The target is a heme NO-binding domain-containing protein from Rhodobiaceae, a member of a family known for sensing gases through a bound heme. The binder is a 69-residue minibinder. Both the shapes and the verdicts on binding below come from computed predictions, not from experiments.

Target sequence: MKGIVFTEFLEMVDSCMSPEMTEKLIDQCNLPSGGAYTTVGTYDHAEIIALVGALSRETGMPVSDLVRAFGAHLFSRFVALYPKFFEVEDLFAFLESIDSRVHVDVRKLYPDAELPRVECSRAHDNHLAVHYRSGRAMGDLAEGLISSAIEHFGEDVALERQDLSGGAEQYVRFDLVRRSGS

Starting binder sequence: GLESIFEELEENENPEVVRLNIEIAREVIRILAAQGWSDDEIVEFFEEPGSAELSAGTAYFTMALLDPQ

Structure prediction before any mutation:
């Protein structure tokens, strides 16, 4: 897992809760990294599980709610860091632009890796399906991101989630349905 | 060369964005060079989307959300 996941998670805890909470999580978890992450370093997935679990215990919030909140945090970071990505006509154009861009660059960067797959399909002009497939259970993260995108574009869009996982791979389908005249 | 990538990334007014994009760009360069890409091919990779910042942002998205191994 790339260090940016950890640095962004700890930044969320710092800013949305407190630096004292961040220290408390690091002290509780006995992390091999010591809680010191570089953006592009690689770290064990067990460390993010431990940090999220510790935050769930300290706050009483379910892990699913914390992961969705992290998705919302990452979305706000994308808006702040990379505003040009949001120079598109509408929400569906945005999601489709991310899908196409990610497919091109991901295959160049990681040609031999088995990566999570994110695919958009347009059922019709007011209905976008987003298909998420991964060996990791990251459907709550994707939901947080998509929900924040809906809010950012201000469109009247209903979001429905179907967990369609079978076997070891998680499969989550999101249906985004725009009301006519939105 | 490769220095043109960093020169473009350093044009951003926000020092946090500059530092992040430089870190990401170094990792992308390392990955592509390890695959045998020439410096000219790597520069083209960063220029093709229209700016080095768009390439860095796509790599950020990939690293944060797709959990590449």
């Amino acid at each position: 897992m790339k260090g940016i996941v950890f640095t962004e998670f700890l930044e969320m805890v710092d800013s949305c809760m407190s630096p004292e909470m961040t220290e408390k999580l690091i002290d509780q978890c006995n992390l091999p990294s010591g809680g010191a992450y570089t953006t592009v370093g690689t770290y064990d997935h067990a460390e993010i599980i431990a940090l999220v679990g510790a935050l769930s215990r300290e706050t009483g919030m379910p892990v699913s709610d914390l992961v969705r909140a992290f998705g919302a945090h990452l979305f706000s970071r994308f808006v702040a860091l990379y505003p040009k990505f949001f120079e598109v006509e509408d929400l569906f154009a945005f999601l489709e632009s991310i899908d196409s861009r990610v497919h091109v660059d991901v295959r160049k960067l990681y040609p031999d890796a088995e990566l999570p797959r994110v695919e958009c399909s347009r059922a019709h002009d007011n209905h976008l399906a987003v298909h998420y497939r991964s060996g990791r259970a990251m459907g709550d993260l994707a939901e947080g991101l998509i929900s924040s995108a809906i809010e950012h574009f201000g469109e009247d869009v209903a979001l429905e989630r179907q967990d369609l996982s079978g076997g070891a791979e998680q499969y989550v389908r999101f249906d985004l349905v725009r009301r006519s005249g939105s | 060369g490769l220095e043109s990538i960093f020169e473009e990334l350093e044009e951003n007014e926000n020092p946090e964005v500059v530092r992040l994009n430089i870190e990401i760009a170094r990792e992308v360069i390392r990955i592509l060079a390890a695959q045998g890409w020439s410096d000219d091919e790597i520069v083209e990779f960063f220029e093709e989307p229209g700016s080095a910042e768009l390439s860095a942002g796509t790599a950020y998205f990939t690293m944060a959300l797709l959990d590449p191994q």

The binder meets the target mostly through two of its helices. Along helix 2, binder V17 and L20 lie against target L81, binder E16 pairs with target R77, and binder E27 pairs with target K2. Farther along, binder V28, I31 and L32 gather around target L109, where binder Q35 also hydrogen-bonds to the target's backbone. On helix 4, binder Y60 rests among target I4, F78, L81 and Y82, while F61 and L65 reach other greasy residues. Between these helices, binder F45 and E48 on helix 3 meet target K108 and its neighbors. At the C-terminal end, binder D67 pairs with target R136.

Each round changes the parent sequence, meaning the best design so far. A change is carried forward only if its round beats that parent.

Round 1 combines I31N, L54S and A59Y. In the starting design, I31 packs against target L109 and Y110, L54 leans on target F85, and A59 only grazes L109. The trio is predicted to improve binding, so all three changes enter the parent sequence. N31 still packs on L109 and now hydrogen-bonds to its backbone, S54 keeps F85, and Y59 reaches I4. A polar side chain that can satisfy exposed backbone may help here, but the round cannot divide the credit.

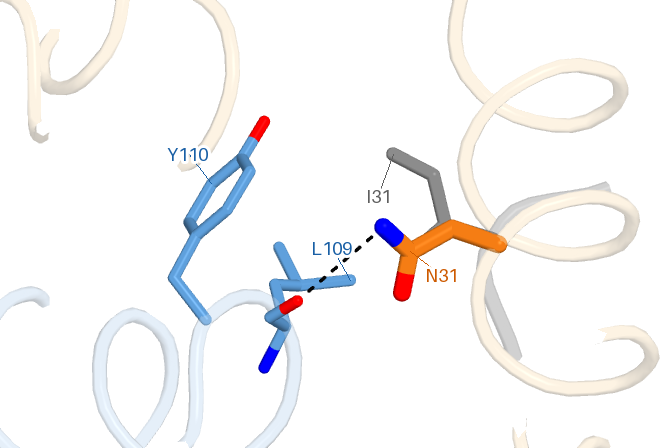
I31N on the binder, with the old side chain in gray, the new one in orange, and target residues L109 and Y110 in blue. Dashes in these pictures mark polar contacts in a single prediction; a bond that most other predictions lack is treated as absent in the text.

Round 2 brings L20V, N31F and G57E. L20 packs on target T39, L81 and Y82; N31 holds the L109 backbone; G57 sits lightly near F78, Y82 and F85. By the model, this version is far less likely to bind, and the parent sequence stands. The prediction settles on no reliable arrangement of the two proteins, so there are no new contacts to interpret and no single change to blame.

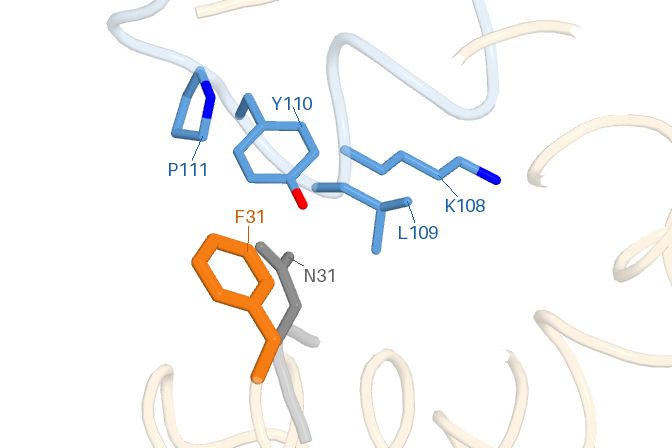
N31F on the binder, near target residues K108, L109, Y110 and P111.

Round 3 is a single change, Y60I. The tyrosine packs on target I4, E8, F78, L81 and Y82, and hydrogen-bonds to E8. Its replacement is predicted to diminish binding severely, and the parent sequence is kept. I60 holds only F78 and Y82. Isoleucine has neither an aromatic ring nor a hydroxyl, which probably explains much of the loss.

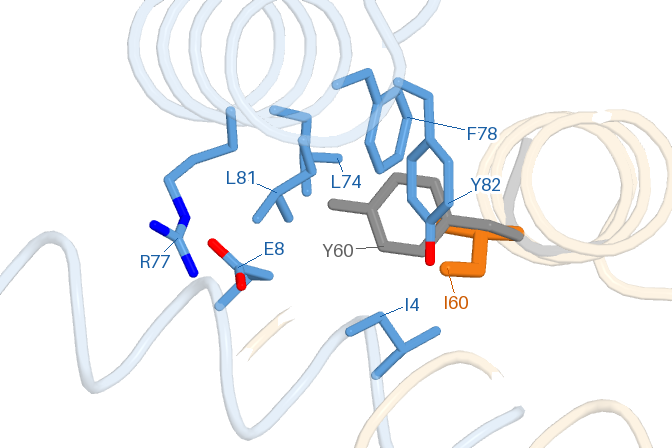
Y60I on the binder, with target residues I4, E8, L74, R77, F78, L81 and Y82.

Round 4 joins V17E, L32A and G57V. V17 touches target L81, L32 touches L109, and G57 lies close to Y82 without packing firmly. Binding is predicted to be strongly impaired, so none of the three is kept. The whole binder shifts: E17 stays on L81, A32 barely reaches L109, and V57 presses on Y82. Alanine's smaller side chain likely weakens the L109 contact, though the shared outcome belongs to all three changes.

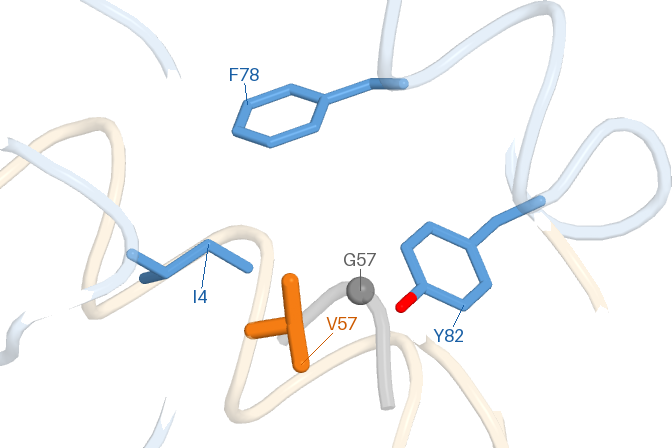
G57V on the binder, with the old binder laid onto the new pose near target residues I4, F78 and Y82.

Round 5 tests I24V, T58S and Y59N. I24 brushes target V40 and Y82, T58 packs on R101, V102 and D105, and Y59 packs on I4. The model rates this combination far less likely to bind, leaving the parent sequence unchanged. S58 hydrogen-bonds to D105 but no longer packs there, and N59 loses I4. Small polar asparagine is probably a poor stand-in for a tyrosine ring against isoleucine.

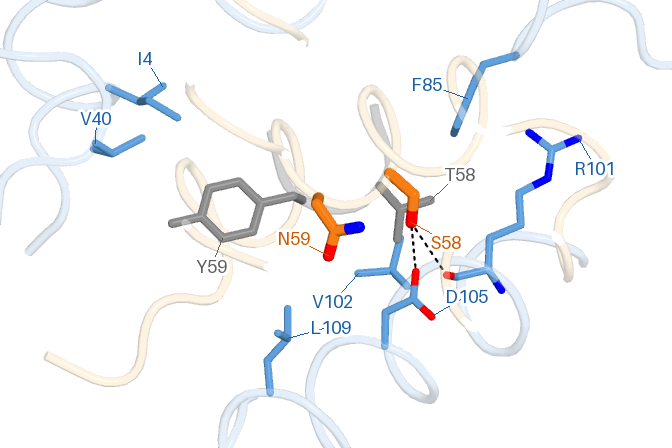
T58S and Y59N on the binder, with target residues I4, V40, F85, R101, V102, D105 and L109.

Round 6 returns to G57V, this time alone. The glycine still sits lightly beside target F78, Y82 and F85. Alone, the change is predicted to diminish binding by a large margin, and G57 remains. V57 actually gains packing on Y82 and F85, while Y59 loses I4 and L20 loses L81. More contact at one position is not a better interface; perhaps there is little room here for a side chain.

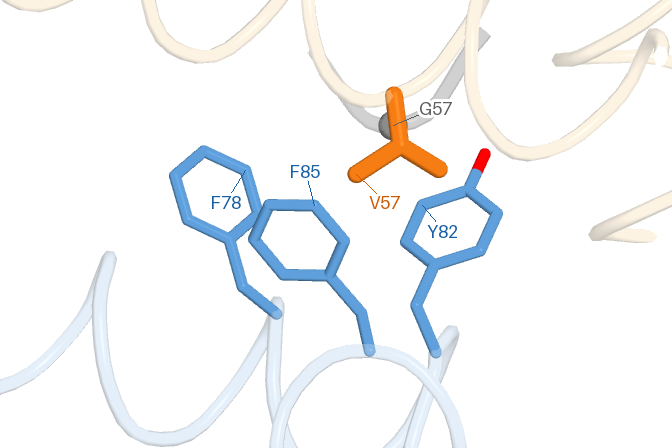
G57V on the binder, beside target residues F78, Y82 and F85.

Round 7 gathers L20V, L32V, E48P and A64S. L20 packs on target T39, L81 and Y82, L32 on L109, and A64 on L74, while E48 pairs with K108. Predicted binding is badly impaired, and the parent sequence again holds. V20 and V32 make only faint contact, P48 makes none that lasts, and S64 keeps L74. Proline carries no charge to offer K108, a plausible part of a loss that four changes share.

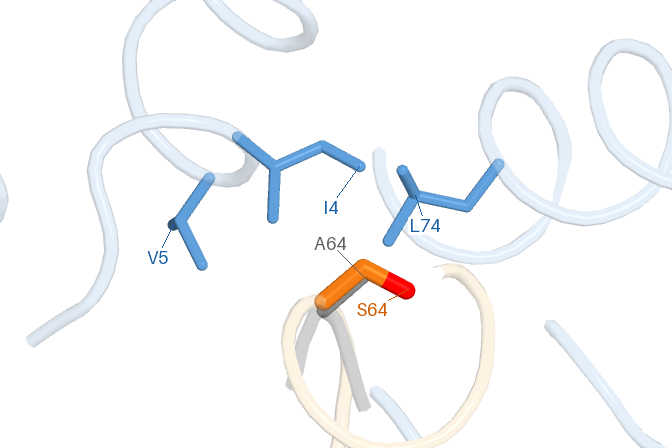
A64S on the binder, with target residues I4, V5 and L74.

Round 8 is L65F alone. L65 packs on target L141 and L145, and its backbone hydrogen-bonds to Y132. This single change is predicted to boost binding, and F65 joins the parent sequence. The new side chain keeps those contacts and adds L74, while the backbone bond survives. The larger aromatic ring likely fills more of this greasy surface.

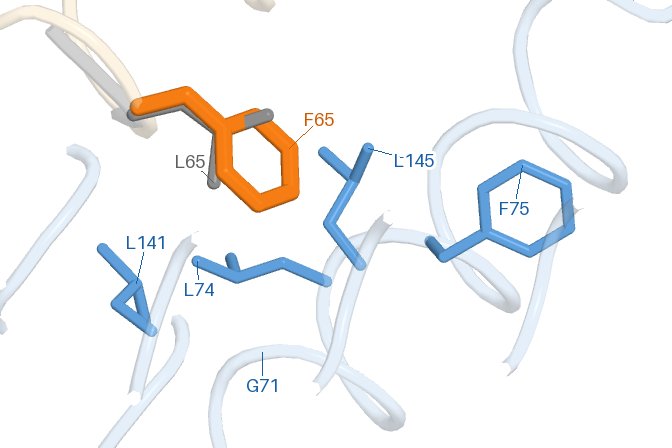
L65F on the binder, with target residues G71, L74, F75, L141 and L145.

Round 9 combines E23D, I24T and T58S. E23 hydrogen-bonds to target T39, I24 only skims V40 and Y82, and T58 packs on R101, V102 and D105. The result is far less likely to bind, by the model, so the parent sequence does not move. D23 loses its hydrogen bond, T24 still only skims V40, and S58 turns up against F85 instead. Aspartate's shorter side chain may explain the lost bond, but not necessarily the whole outcome.

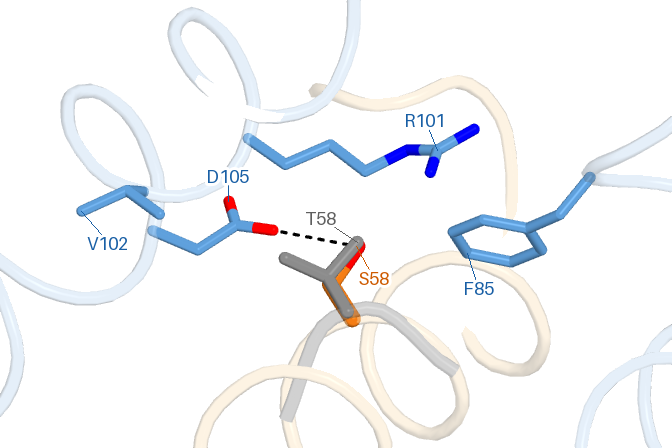
T58S on the binder, with target residues F85, R101, V102 and D105.

Round 10 is P68D alone. In the C-terminal loop, P68 packs on target Y110. The change is predicted to impair binding, plainly though less drastically than many others, and P68 stays. D68 comes near R136 without a firm contact, and binder F61 and L66 both lose V102. A negative charge near arginine seems sensible, but here it does not appear to repay the lost packing.

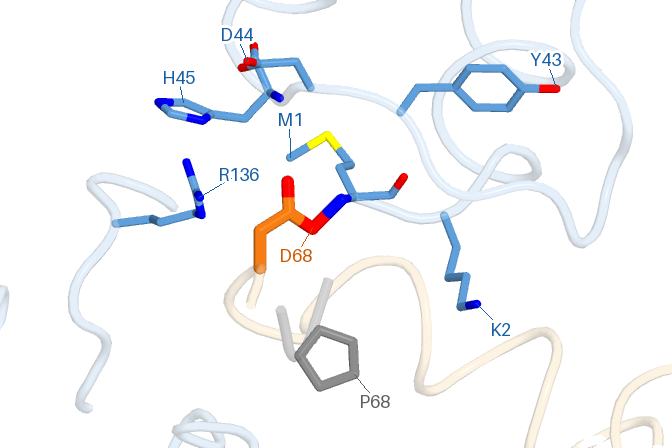
P68D on the binder, with the old binder laid onto the new pose near target residues M1, K2, Y43, D44, H45 and R136.

Round 11 is Y60H alone. Y60 still packs on target I4, E8, F78, L81 and Y82, with its hydrogen bond to E8. Histidine is predicted to diminish binding strongly, and the tyrosine is retained. H60 hydrogen-bonds to both E8 and Y82 but gives up packing on F78 and L81. Its smaller, more polar ring probably suits those greasy neighbors less well.

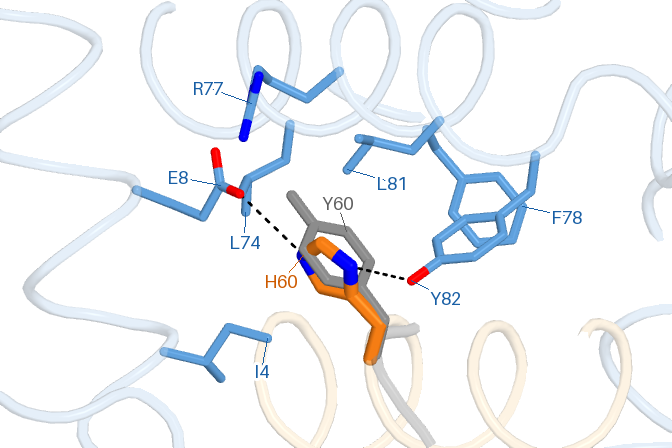
Y60H on the binder, with target residues I4, E8, L74, R77, F78, L81 and Y82.

Round 12 unites F45V, S54T and P68A. F45 packs on target D105, K108 and L109, S54 only grazes F85 and R101, and P68 packs on Y110. Together they are predicted to impair binding greatly, so the parent sequence keeps all three original residues. V45 barely meets L109, T54 packs on F85, and A68 loses Y110. Valine's smaller, ringless side chain likely covers less of the surface than phenylalanine.

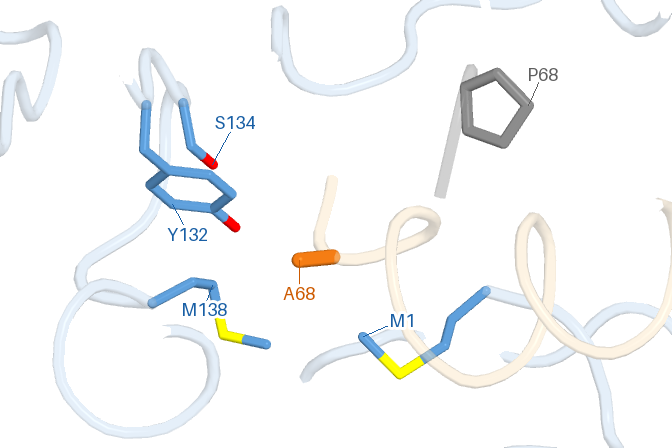
P68A on the binder, with the old binder laid onto the new pose near target residues M1, Y132, S134 and M138.

Round 13 is E53L alone. E53 makes only light contact with target Y82 and F85. Even so, the model finds the altered design far less likely to bind, and E53 stays. L53 packs on K84, while the E27 pairing with K2 disappears and F45 loses L109. A greasy side chain may gain little beside a charged lysine; the contacts do not fully explain so large a drop.

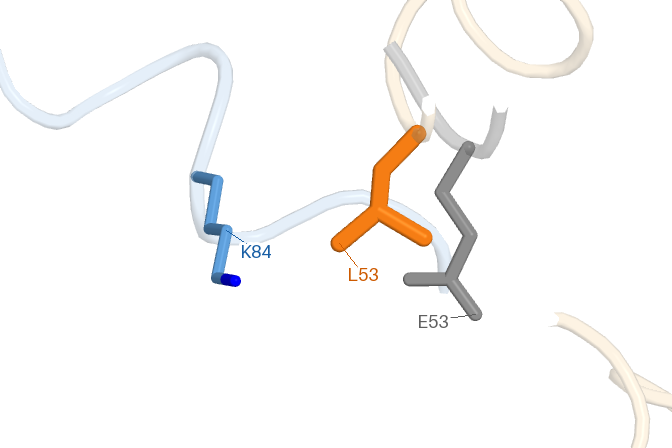
E53L on the binder, near target residue K84.

Round 14 joins E27D, T62Y, M63H and P68D. E27 pairs with target K2 and packs on V40, T62 barely meets V102 and V106, M63 packs on K2 and Y110, and P68 packs on Y110. This set is predicted to boost binding, and all four changes enter the parent sequence. D27 keeps its contacts, Y62 packs on V102, V106 and Y110, and H63 adds a hydrogen bond to Y110. D68 now pairs with R117, its side chain bonds to the backbone of G135, and its own backbone bonds to R136. Opposite charges probably favor the pairing with R117, yet P68D alone fared worse, so its value seems to depend on its surroundings.

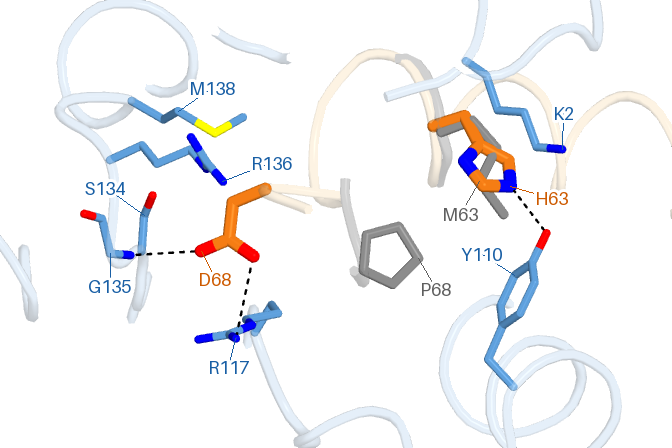
P68D and M63H on the binder, with the old binder laid onto the new pose near target residues K2, Y110, R117, S134, G135, R136 and M138.

Round 15 brings D27F, Y59S, Y62V and D67Y. D27 pairs with target K2, Y59 packs on I4 and V40, Y62 packs on V102, V106 and Y110, and D67 just grazes M1 and M138. Predicted binding falls sharply, and the parent sequence is unchanged. F27 keeps V40 but loses the charge pairing, S59 loses its packing, V62 retains only V106, and Y67 moves onto Y110 and L115. Uncharged phenylalanine cannot replace aspartate's attraction to lysine, one likely cost among several.

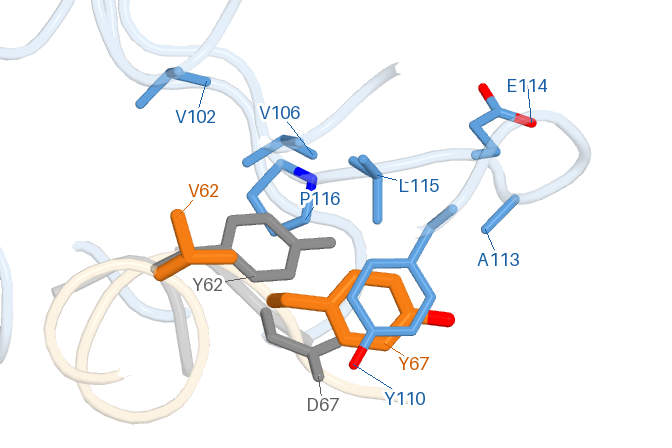
Y62V and D67Y on the binder, with target residues V102, V106, Y110, A113, E114, L115 and P116.

Round 16 combines W37F, A56S, Y60P and F61Y. W37 packs on target K108, A56 on Y82, and F61 on F78, I98 and L145; Y60 packs on I4, F78, L81 and Y82 and bonds to E8. The model considers this version far less likely to bind, so nothing carries over. It finds no dependable placement for the complex. Proline often disrupts helices, which may contribute at position 60, but the four effects cannot be separated.

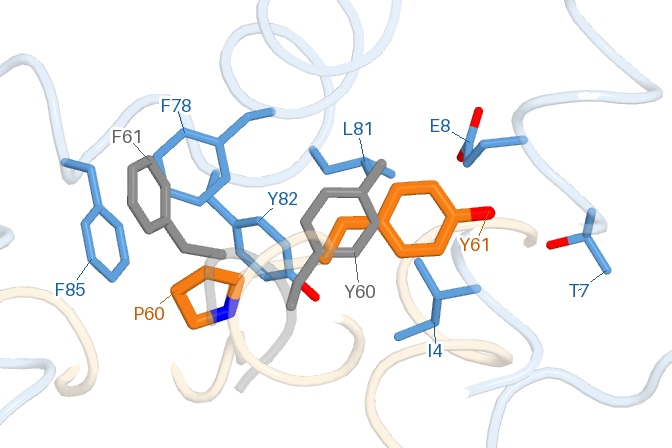
F61Y and Y60P on the binder, with the variant laid onto the earlier design's pose near target residues I4, T7, E8, F78, L81, Y82 and F85.

Round 17 makes D27T, F65R and L66F. D27 pairs with target K2, F65 packs on G71, L74, F75, L141 and L145, and L66 packs on V102, V118 and Y132. The combination is predicted to diminish binding severely, and the parent sequence remains in place. Again, no trustworthy arrangement emerges. Placing charged arginine among greasy residues is a likely problem, though not an isolated one.

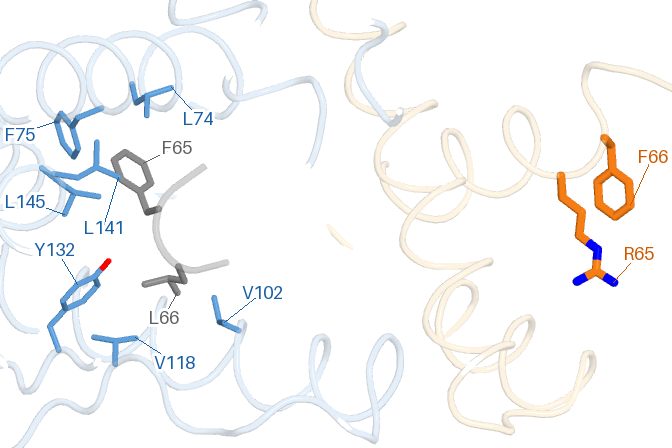
F65R and L66F on the binder, with the variant laid onto the earlier design's pose near target residues L74, F75, V102, V118, Y132, L141 and L145.

The best design overall is therefore the parent sequence that emerged from round 14. It differs from the start by E27D, I31N, L54S, A59Y, T62Y, M63H, L65F and P68D, and is predicted to bind far better than the starting design.

Final binder sequence: GLESIFEELEENENPEVVRLNIEIARDVIRNLAAQGWSDDEIVEFFEEPGSAESSAGTYYFYHAFLDDQ

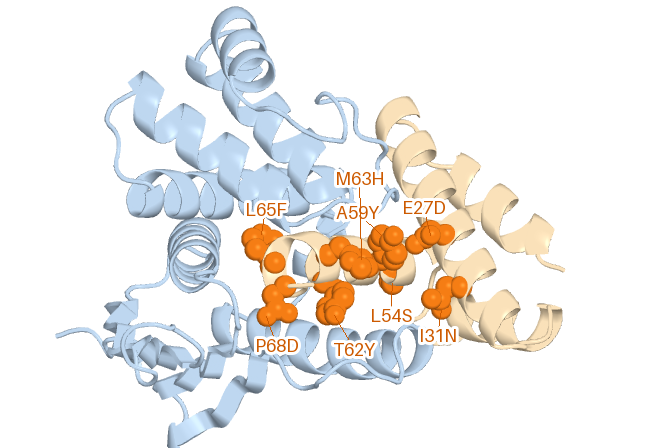
The whole final complex, with the target in pale blue, the binder in pale orange, and the side chains that differ from the start shown as orange spheres.

What does this target want from a binder? The predictions favor a broad aromatic and greasy face on helix 4. The clearest lessons come from single changes: keep tyrosine at 60, where both isoleucine and histidine fare much worse; place phenylalanine at 65, against target L74, L141 and L145; and leave glycine at 57 and glutamate at 53, since G57V and E53L are each costly despite adding contacts.

Other lessons are more tentative because changes came together. Tyrosines at 59 and 62 arrive in improved designs, and smaller replacements appear only in worse ones. Leucines at 20 and 32, threonine at 58 and phenylalanine at 45 also look worth keeping. Asparagine at 31 suits the L109 backbone, and an acidic residue at 27 suits target K2. Aspartate at 68 can engage the target's R117 and R136 region, but it is favored only alongside the other changes of round 14. Above all, avoid trimming the packing residues, putting charge into the greasy patch, or judging a change by its new contacts alone: the rest of the interface must hold as well.